Scientist: The target is a YbaK/aminoacyl-tRNA synthetase-associated domain-containing protein from Alphaproteobacteria, and the design is a helical minibinder of 64 residues.

Target sequence: MPASEKELFALLDQLHITHQTVEHPPLFTVQDGRDWHDKIPGLHCKNLFMKDKKDKIWLIVMPGDKRAHISALERAIGSARLSFGKPELLLEVLGITPGSVTPFALMNDTMSKGGRRCTVVLDSDMMQAPLVNFHPLRNDASTSLPASDLLKFIKALSYDPLIVNCGQWVEEHLRS

Starting binder: MSEQEKKNEKENLKDALEILKGLKEQGLKHWAVYFYEIMYSQFEVIPEELKELYEELEKYLNEN

Predicted structure:
Amino acid sequence: MPASEKELFALLDQLHITHQTVEHPPLFTVQDGRDWHDKIPGLHCKNLFMKDKKDKIWLIVMPGDKRAHISALERAIGSARLSFGKPELLLEVLGITPGSVTPFALMNDTMSKGGRRCTVVLDSDMMQAPLVNFHPLRNDASTSLPASDLLKFIKALSYDPLIVNCGQWVEEHLRS
Amino acid sequence: MSEQEKKNEKENLKDALEILKGLKEQGLKHWAVYFYEIMYSQFEVIPEELKELYEELEKYLNEN
């Protein structure tokens, strides 16, 4: 059974992680998502769910405004050739419902025969942010927390994340 | 960027567009928005042979 928002918040509270949640409409278009980025506390992030040629599964969490050139990312994290994880694999591994890819879904990554299936990568610039935000296992809210506490949460789930520079800031993002 | 790296990135874009197309066909728009957001920020230039498919999917993702 996939974790609930209630179970997520209970775990964050148990870890003494201060968090706050902003409710917003479900994001029905790409433009809806962009309209809300500035209204939610903390750095907007994106979550690349990738699989490599050796069948290793990667969750790469980085600022929304950075571009990861996939080949450069492969070198930075030491992966084999990466491709996007398909929706079926994402549902299988992280139990994520449509529209809410989030590192909080690592609660659903089932331990088997020696560990979690995902390898977690955190962008080094993201780790410098005072606050970051992610969906709390539903697509009509966003939960903000300190970047250091995201690391605390992920480590509490028995991951040993890599912290690397995942890409370059996108100059064209200033278009707003 | 090497010739092989350019080829790999084009293949990754093609794979992403095929994922989006499948999600559109299944009526899974919230998943399609997720993949579009990831794809948009990773690829600076859309190759000509993929442009029509890209524009079709972008139109779908901006429809209410």

What is the site like?

Colleague: It includes the target's loops around F28, P98 and N139, strand residues such as K46 and F84, and a helix carrying S71 and R75. All structures and binding effects here are computed, not measured. Each mutant is ranked against the baseline, meaning the best design so far.

Scientist: Hypothetically, would F35T make this binder worse or better at binding?

Colleague: Neither, by prediction. A large aromatic residue on the binder's second helix becomes small and polar, but neither version has a reliable placement on the target, so there are no contacts to compare. The start remains the baseline.

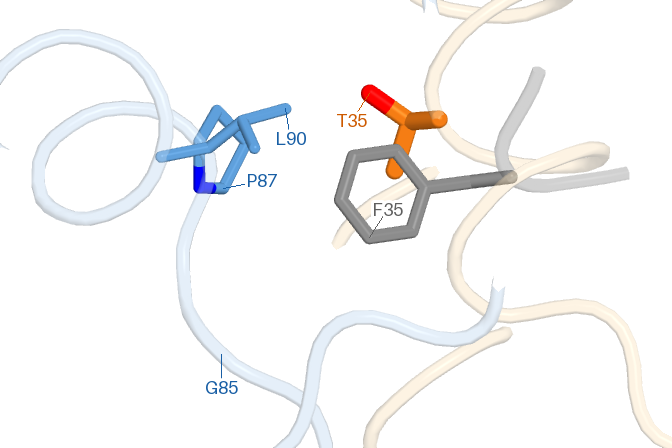
F35T near target G85, P87 and L90, with the old side chain gray, the new one orange and target residues blue. In every panel, a dashed line is a polar contact in that particular model; the description keeps to bonds found in a majority of the models.

Scientist: If we swap in Y34L, does the binder hold on any differently?

Colleague: Yes, its predicted hold weakens, so Y34 stays. Leucine removes both ring and hydroxyl from this second-helix position. With both poses uncertain, contacts cannot explain the drop.

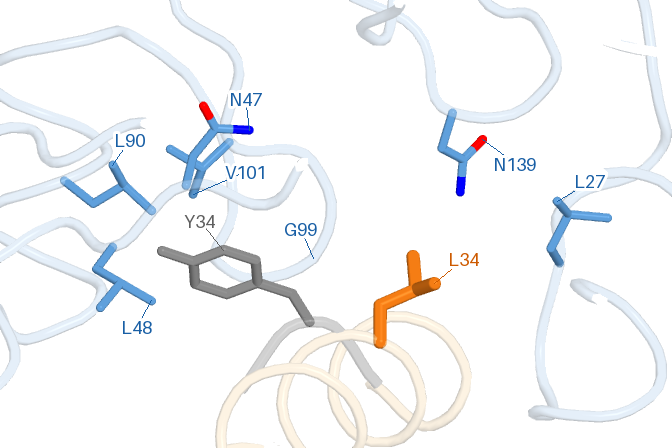
Y34L with target residues including L27, G99 and N139.

Scientist: If E11Q went in, would the complex be more or less stable?

Colleague: About equally stable in the model, so the edit is left out. It removes a negative charge from the first helix. The glutamine just grazes target R81, and the baseline offers no dependable pose for comparison.

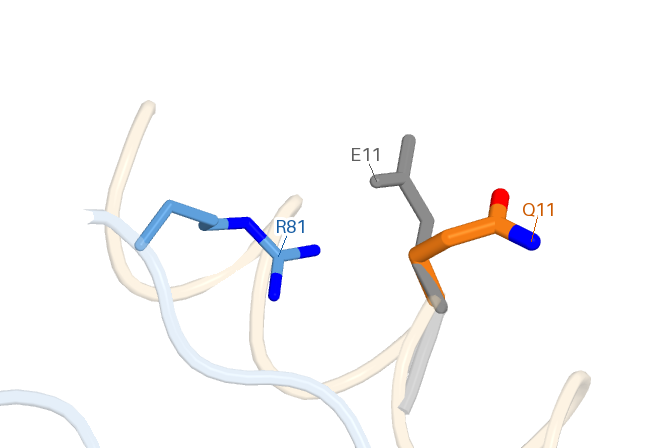
E11Q beside target R81.

Scientist: Give me a call on N8Y: keep, cut, or indifferent?

Colleague: Indifferent; predicted binding is flat, and N8 stays. Whether this first-helix position carries a small amide or a large ring, the binder's placement is unresolved.

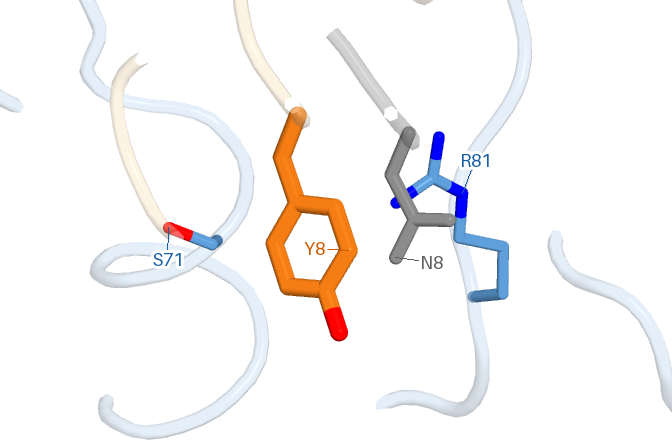
N8Y near target S71 and R81.

Scientist: Would E5T make binding worse or better?

Colleague: Neither is expected. Trading a long acidic side chain for a short neutral one early in the first helix leaves the pose uncertain, and the baseline is unchanged.

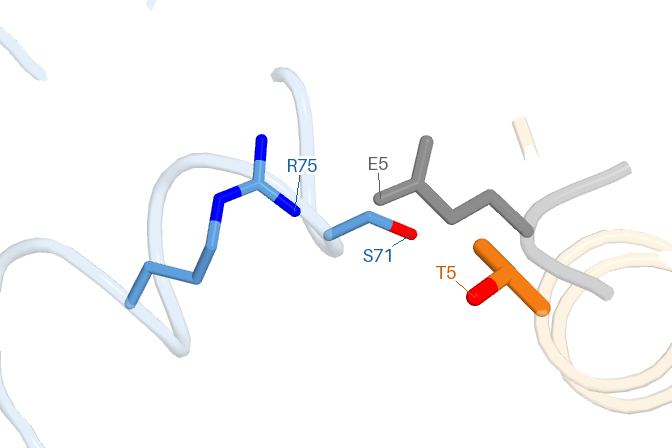
E5T near target S71 and R75.

Scientist: Does swapping in W31Y change the binder's hold?

Colleague: Yes, it is predicted to hold on far better. The start has no settled pose, whereas Y31, on the second helix, rests against target T97, S100 and N139. A single ring with a polar tip plausibly fits these loops better than the bulkier tryptophan. This mutant becomes the baseline.

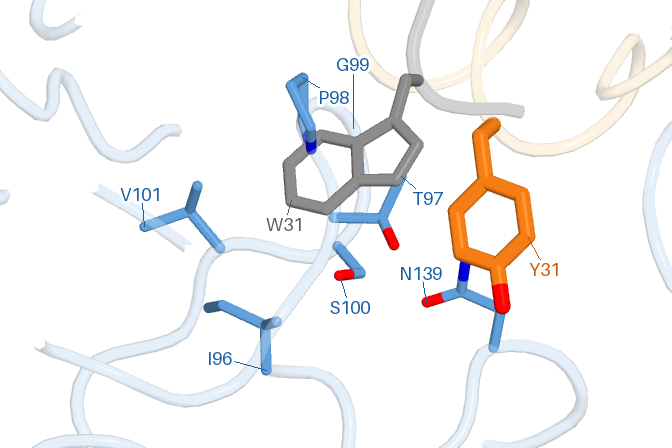
W31Y with target residues I96 through V101 and N139.

Scientist: With Y34F added, would the complex be more or less stable?

Colleague: Far more stable, as modelled. Binder Y34 lies against target L27, G99, H135 and N139, and hydrogen bonds to the N139 backbone. Phenylalanine keeps those neighbours without the bond. Meanwhile binder H30 gains contact with target F28, and binder V33 loses target L27. My inference is that the hydroxyl costs more to bury or accommodate than its bond repays. The baseline is now W31Y/Y34F.

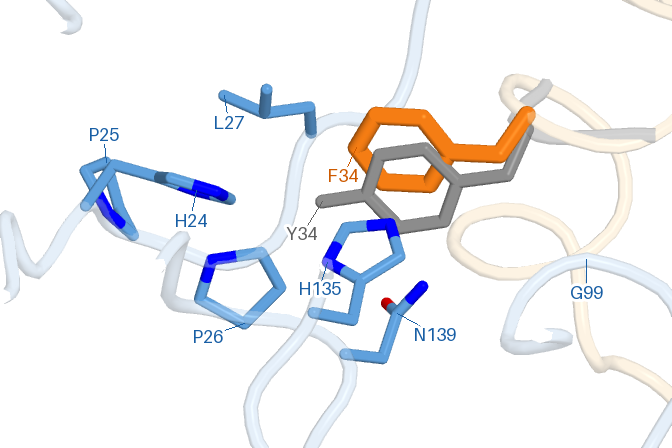
Y34F with target residues including L27, G99, H135 and N139.

Scientist: What's your call on V33T: keep, cut, or indifferent?

Colleague: Cut; predicted binding worsens sharply. This second-helix valine sits against target F28 and T29, and with threonine the binder has no trustworthy placement. The two side chains are similar in shape, which suggests that a hydroxyl is a poor substitute for a methyl beside the F28 ring.

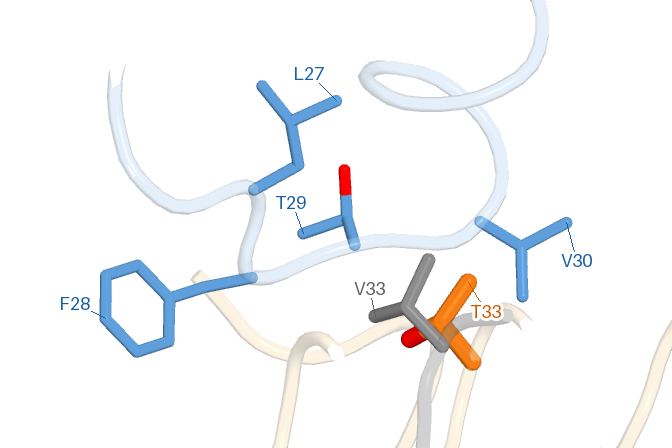
V33T laid onto the baseline's pose, with target L27, F28, T29 and V30.

Scientist: Hypothetically, would Y31W make the present baseline worse or better?

Colleague: Far worse, the prediction says, so Y31 stays. Tyrosine here contacts target T97, G99, S100 and N139, while tryptophan retains only S100 and N139. Binder H30 also shifts from target F28 to L27 and gains a hydrogen bond to N139. The larger ring appears to seat this end of the helix less well.

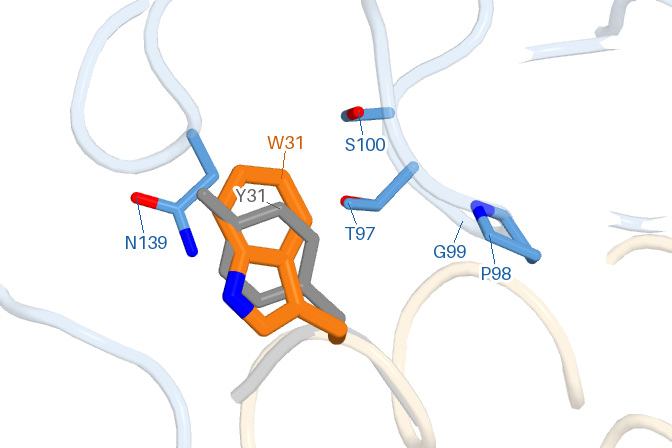
Y31W with target T97 through S100 and N139.

Scientist: If we swap in Y31M, is the hold any different?

Colleague: Yes, it loses much of its modelled hold, and the edit is dropped. Of tyrosine's target partners, methionine keeps only T97, although binder H30 picks up target L27. A flexible, nonpolar chain probably replaces neither the flat ring nor its polar tip.

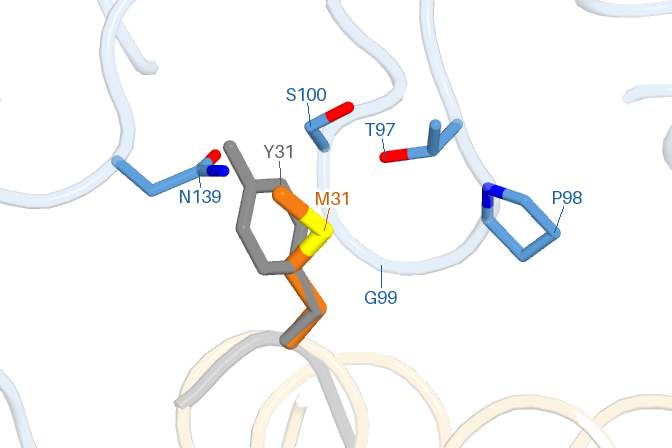
Y31M with target T97 through S100 and N139.

Scientist: If M39I went in, would the complex gain or lose stability?

Colleague: It is predicted to gain. Neither residue at this second-helix position touches the target consistently. Elsewhere, binder I38 gains packing against target F84 and binder Q42 against target K46, while binder F34 loses target L27. The benefit looks indirect, perhaps because branched isoleucine adjusts how the helix sits. The baseline becomes W31Y/Y34F/M39I.

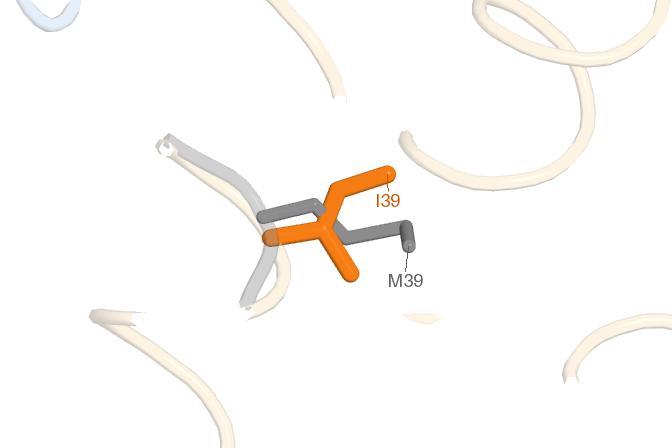
M39I, with no target residue close enough to be drawn.

Scientist: Keep, cut, or indifferent on L23F?

Colleague: Cut; computed binding is much worse. This first-helix leucine touches target P98. Phenylalanine reaches P87 too, and binder M1, Y31 and F35 gain contacts with target H69, P98 and F84, respectively. But binder N12 loses its hydrogen bond to the target's L82 backbone and its packing against F84, and binder I19 loses target P98. The added bulk may displace the first helix.

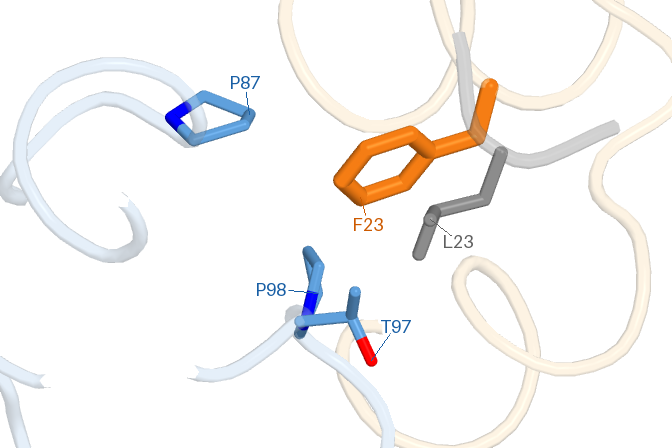
L23F with target P87, T97 and P98.

Scientist: Would E5D make this a worse binder or a better one?

Colleague: Neither, as predicted, so E5 stays. The glutamate touches and hydrogen bonds to target S71, and forms a salt bridge with target R75. The shorter aspartate keeps only the S71 packing. Those polar links seem to add little, perhaps because water competes for them.

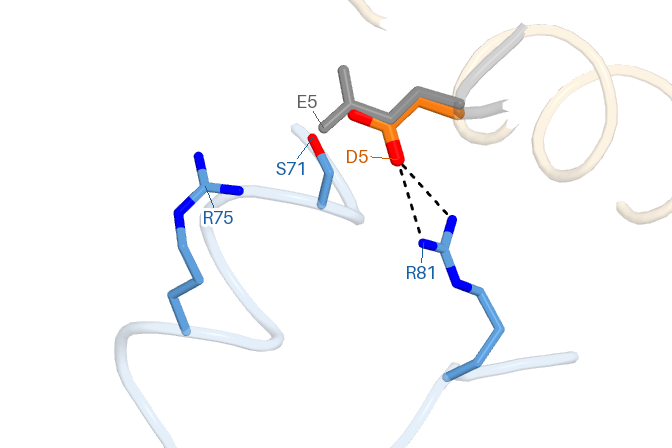
E5D with target S71, R75 and R81.

Scientist: With H30D swapped in, does the binder hold on differently?

Colleague: Not really; the expected hold is about the same, and H30 stays. Both residues on the second helix lie against target P26 and F28. The backbone hydrogen bond from position 30 to target N139 disappears, while binder F34 regains target L27. The histidine ring itself seems dispensable.

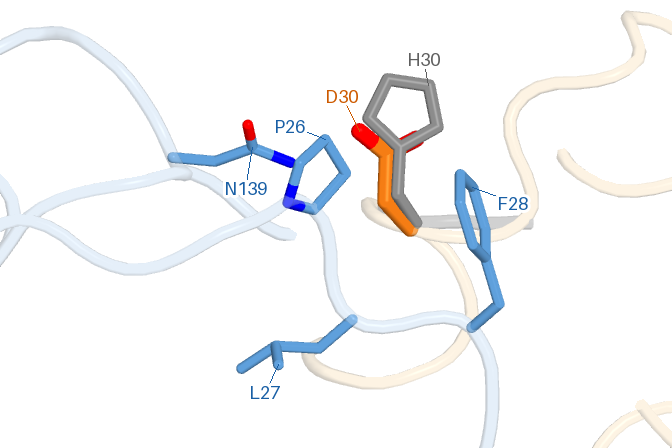
H30D with target P26, L27, F28 and N139.

Scientist: Would V33K leave the complex more or less stable?

Colleague: Far less stable in the model, so V33 remains. Lysine keeps valine's contact with target F28 but loses T29. Binder K29 also loses its hydrogen bond to the F28 backbone, binder E5 its bond to target S71, and binder N12 its packing against target F84. As with threonine, a likely reading is that this spot prefers a compact, nonpolar side chain.

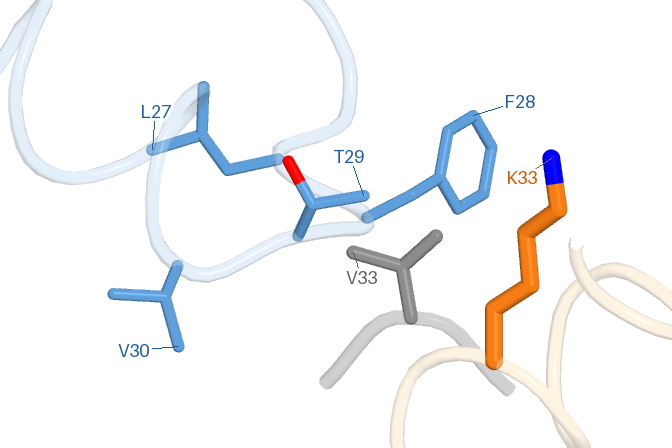
V33K with target L27, F28, T29 and V30.

Scientist: Give me a call on Y31T.

Colleague: Cut; predicted binding worsens. Threonine touches target G99 and hydrogen bonds to N139, but lacks tyrosine's reach to T97 and S100. Binder H30 trades its links to target F28 and N139 for packing and a hydrogen bond with L27. Binder I38 loses target F84, while binder E11 gains a salt bridge with target R81. The new polar links apparently do not make up for the ring.

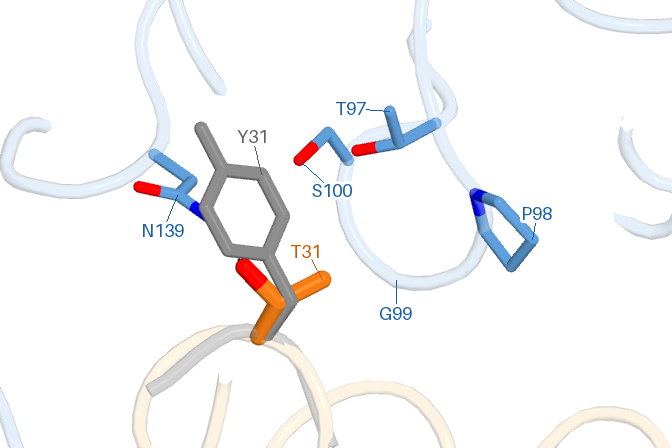
Y31T with target T97 through S100 and N139.

Scientist: Hypothetically, is binding worse or better with Q42Y?

Colleague: Worse, by prediction, so Q42 stays. At the end of the second helix, glutamine nestles among target K46, L48, R67 and A68, hydrogen bonding to K46 and the A68 backbone. Tyrosine lies against target I70 and F84 instead. Binder M1 and E9 gain contact with target H69, and E9 bonds to the I70 backbone, but binder E5 loses its bond to target S71 and binder E37 its packing and salt bridge with target R34. An amide, able to donate and accept hydrogen bonds, probably fits where the bulky ring cannot.

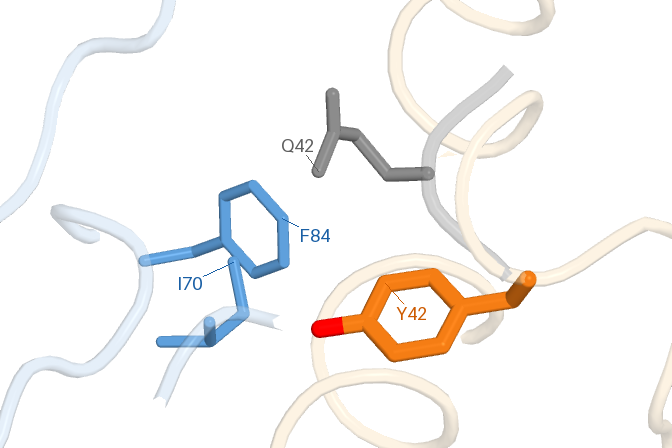
Q42Y with target I70 and F84, the baseline binder laid onto the mutant's pose.

Scientist: If we swap in Y31R, does the hold change?

Colleague: Yes, it is predicted to loosen, and Y31 stays. Arginine hydrogen bonds to target T97 and N139 but gives up tyrosine's packing. Binder F34 regains target L27, while binder E5 loses its salt bridge to target R75, binder H30 its backbone bond to target N139, and binder E37 its packing against target R34. Again, hydrogen bonds seem an incomplete substitute for a well-fitted ring.

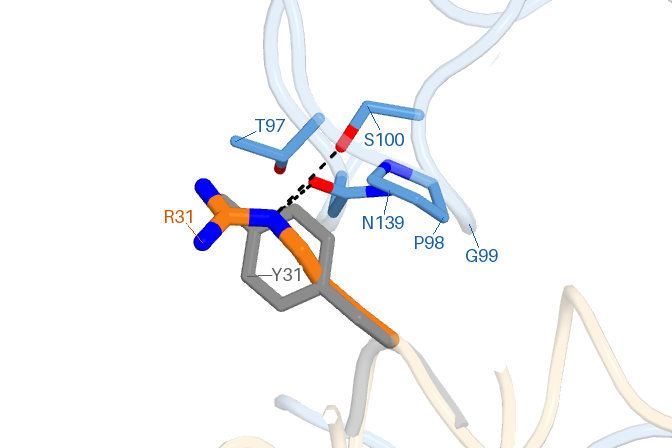
Y31R with target T97 through S100 and N139.

Scientist: Which design ranks highest overall?

Colleague: W31Y/Y34F/M39I, which is predicted to bind far better than the start and has a confidently modelled interface.

Its sequence: MSEQEKKNEKENLKDALEILKGLKEQGLKHYAVFFYEIIYSQFEVIPEELKELYEELEKYLNEN

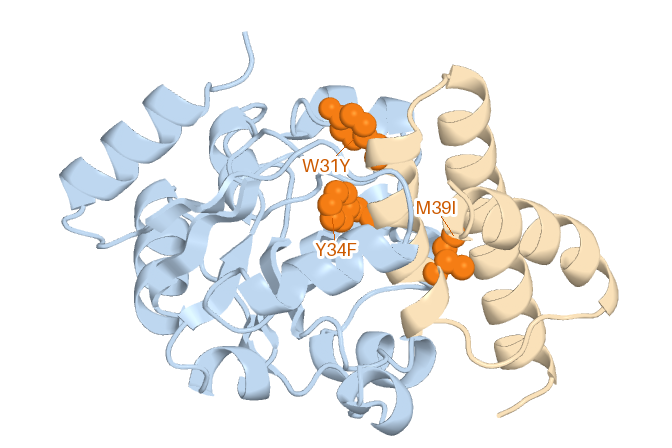
The whole final complex, with the target pale blue, the binder pale orange and the W31Y/Y34F/M39I side chains as orange spheres.

Scientist: So what does this target want from a binder?

Colleague: The predictions favor a second helix fitted closely to the target's loops. That means tyrosine at binder position 31 against target T97, G99, S100 and N139, compact nonpolar valine at 33 against target F28 and T29, and phenylalanine at 34 against target G99, H135 and N139. They also favor glutamine at 42 for bonding to target K46 and A68, and isoleucine over methionine at 39, apparently as indirect support.

On the first helix, they favor leucine at 23 beside target P98, with binder N12 and I19 keeping their contacts, though those two are not varied. Binder positions 5 and 30 tolerate aspartate.

They argue against added bulk at 23 or 42, polarity or charge at 33, tyrosine or leucine at 34, and tryptophan, methionine, threonine or arginine at 31. In these models, an extra contact or hydrogen bond seldom pays if it disturbs the fit at those positions.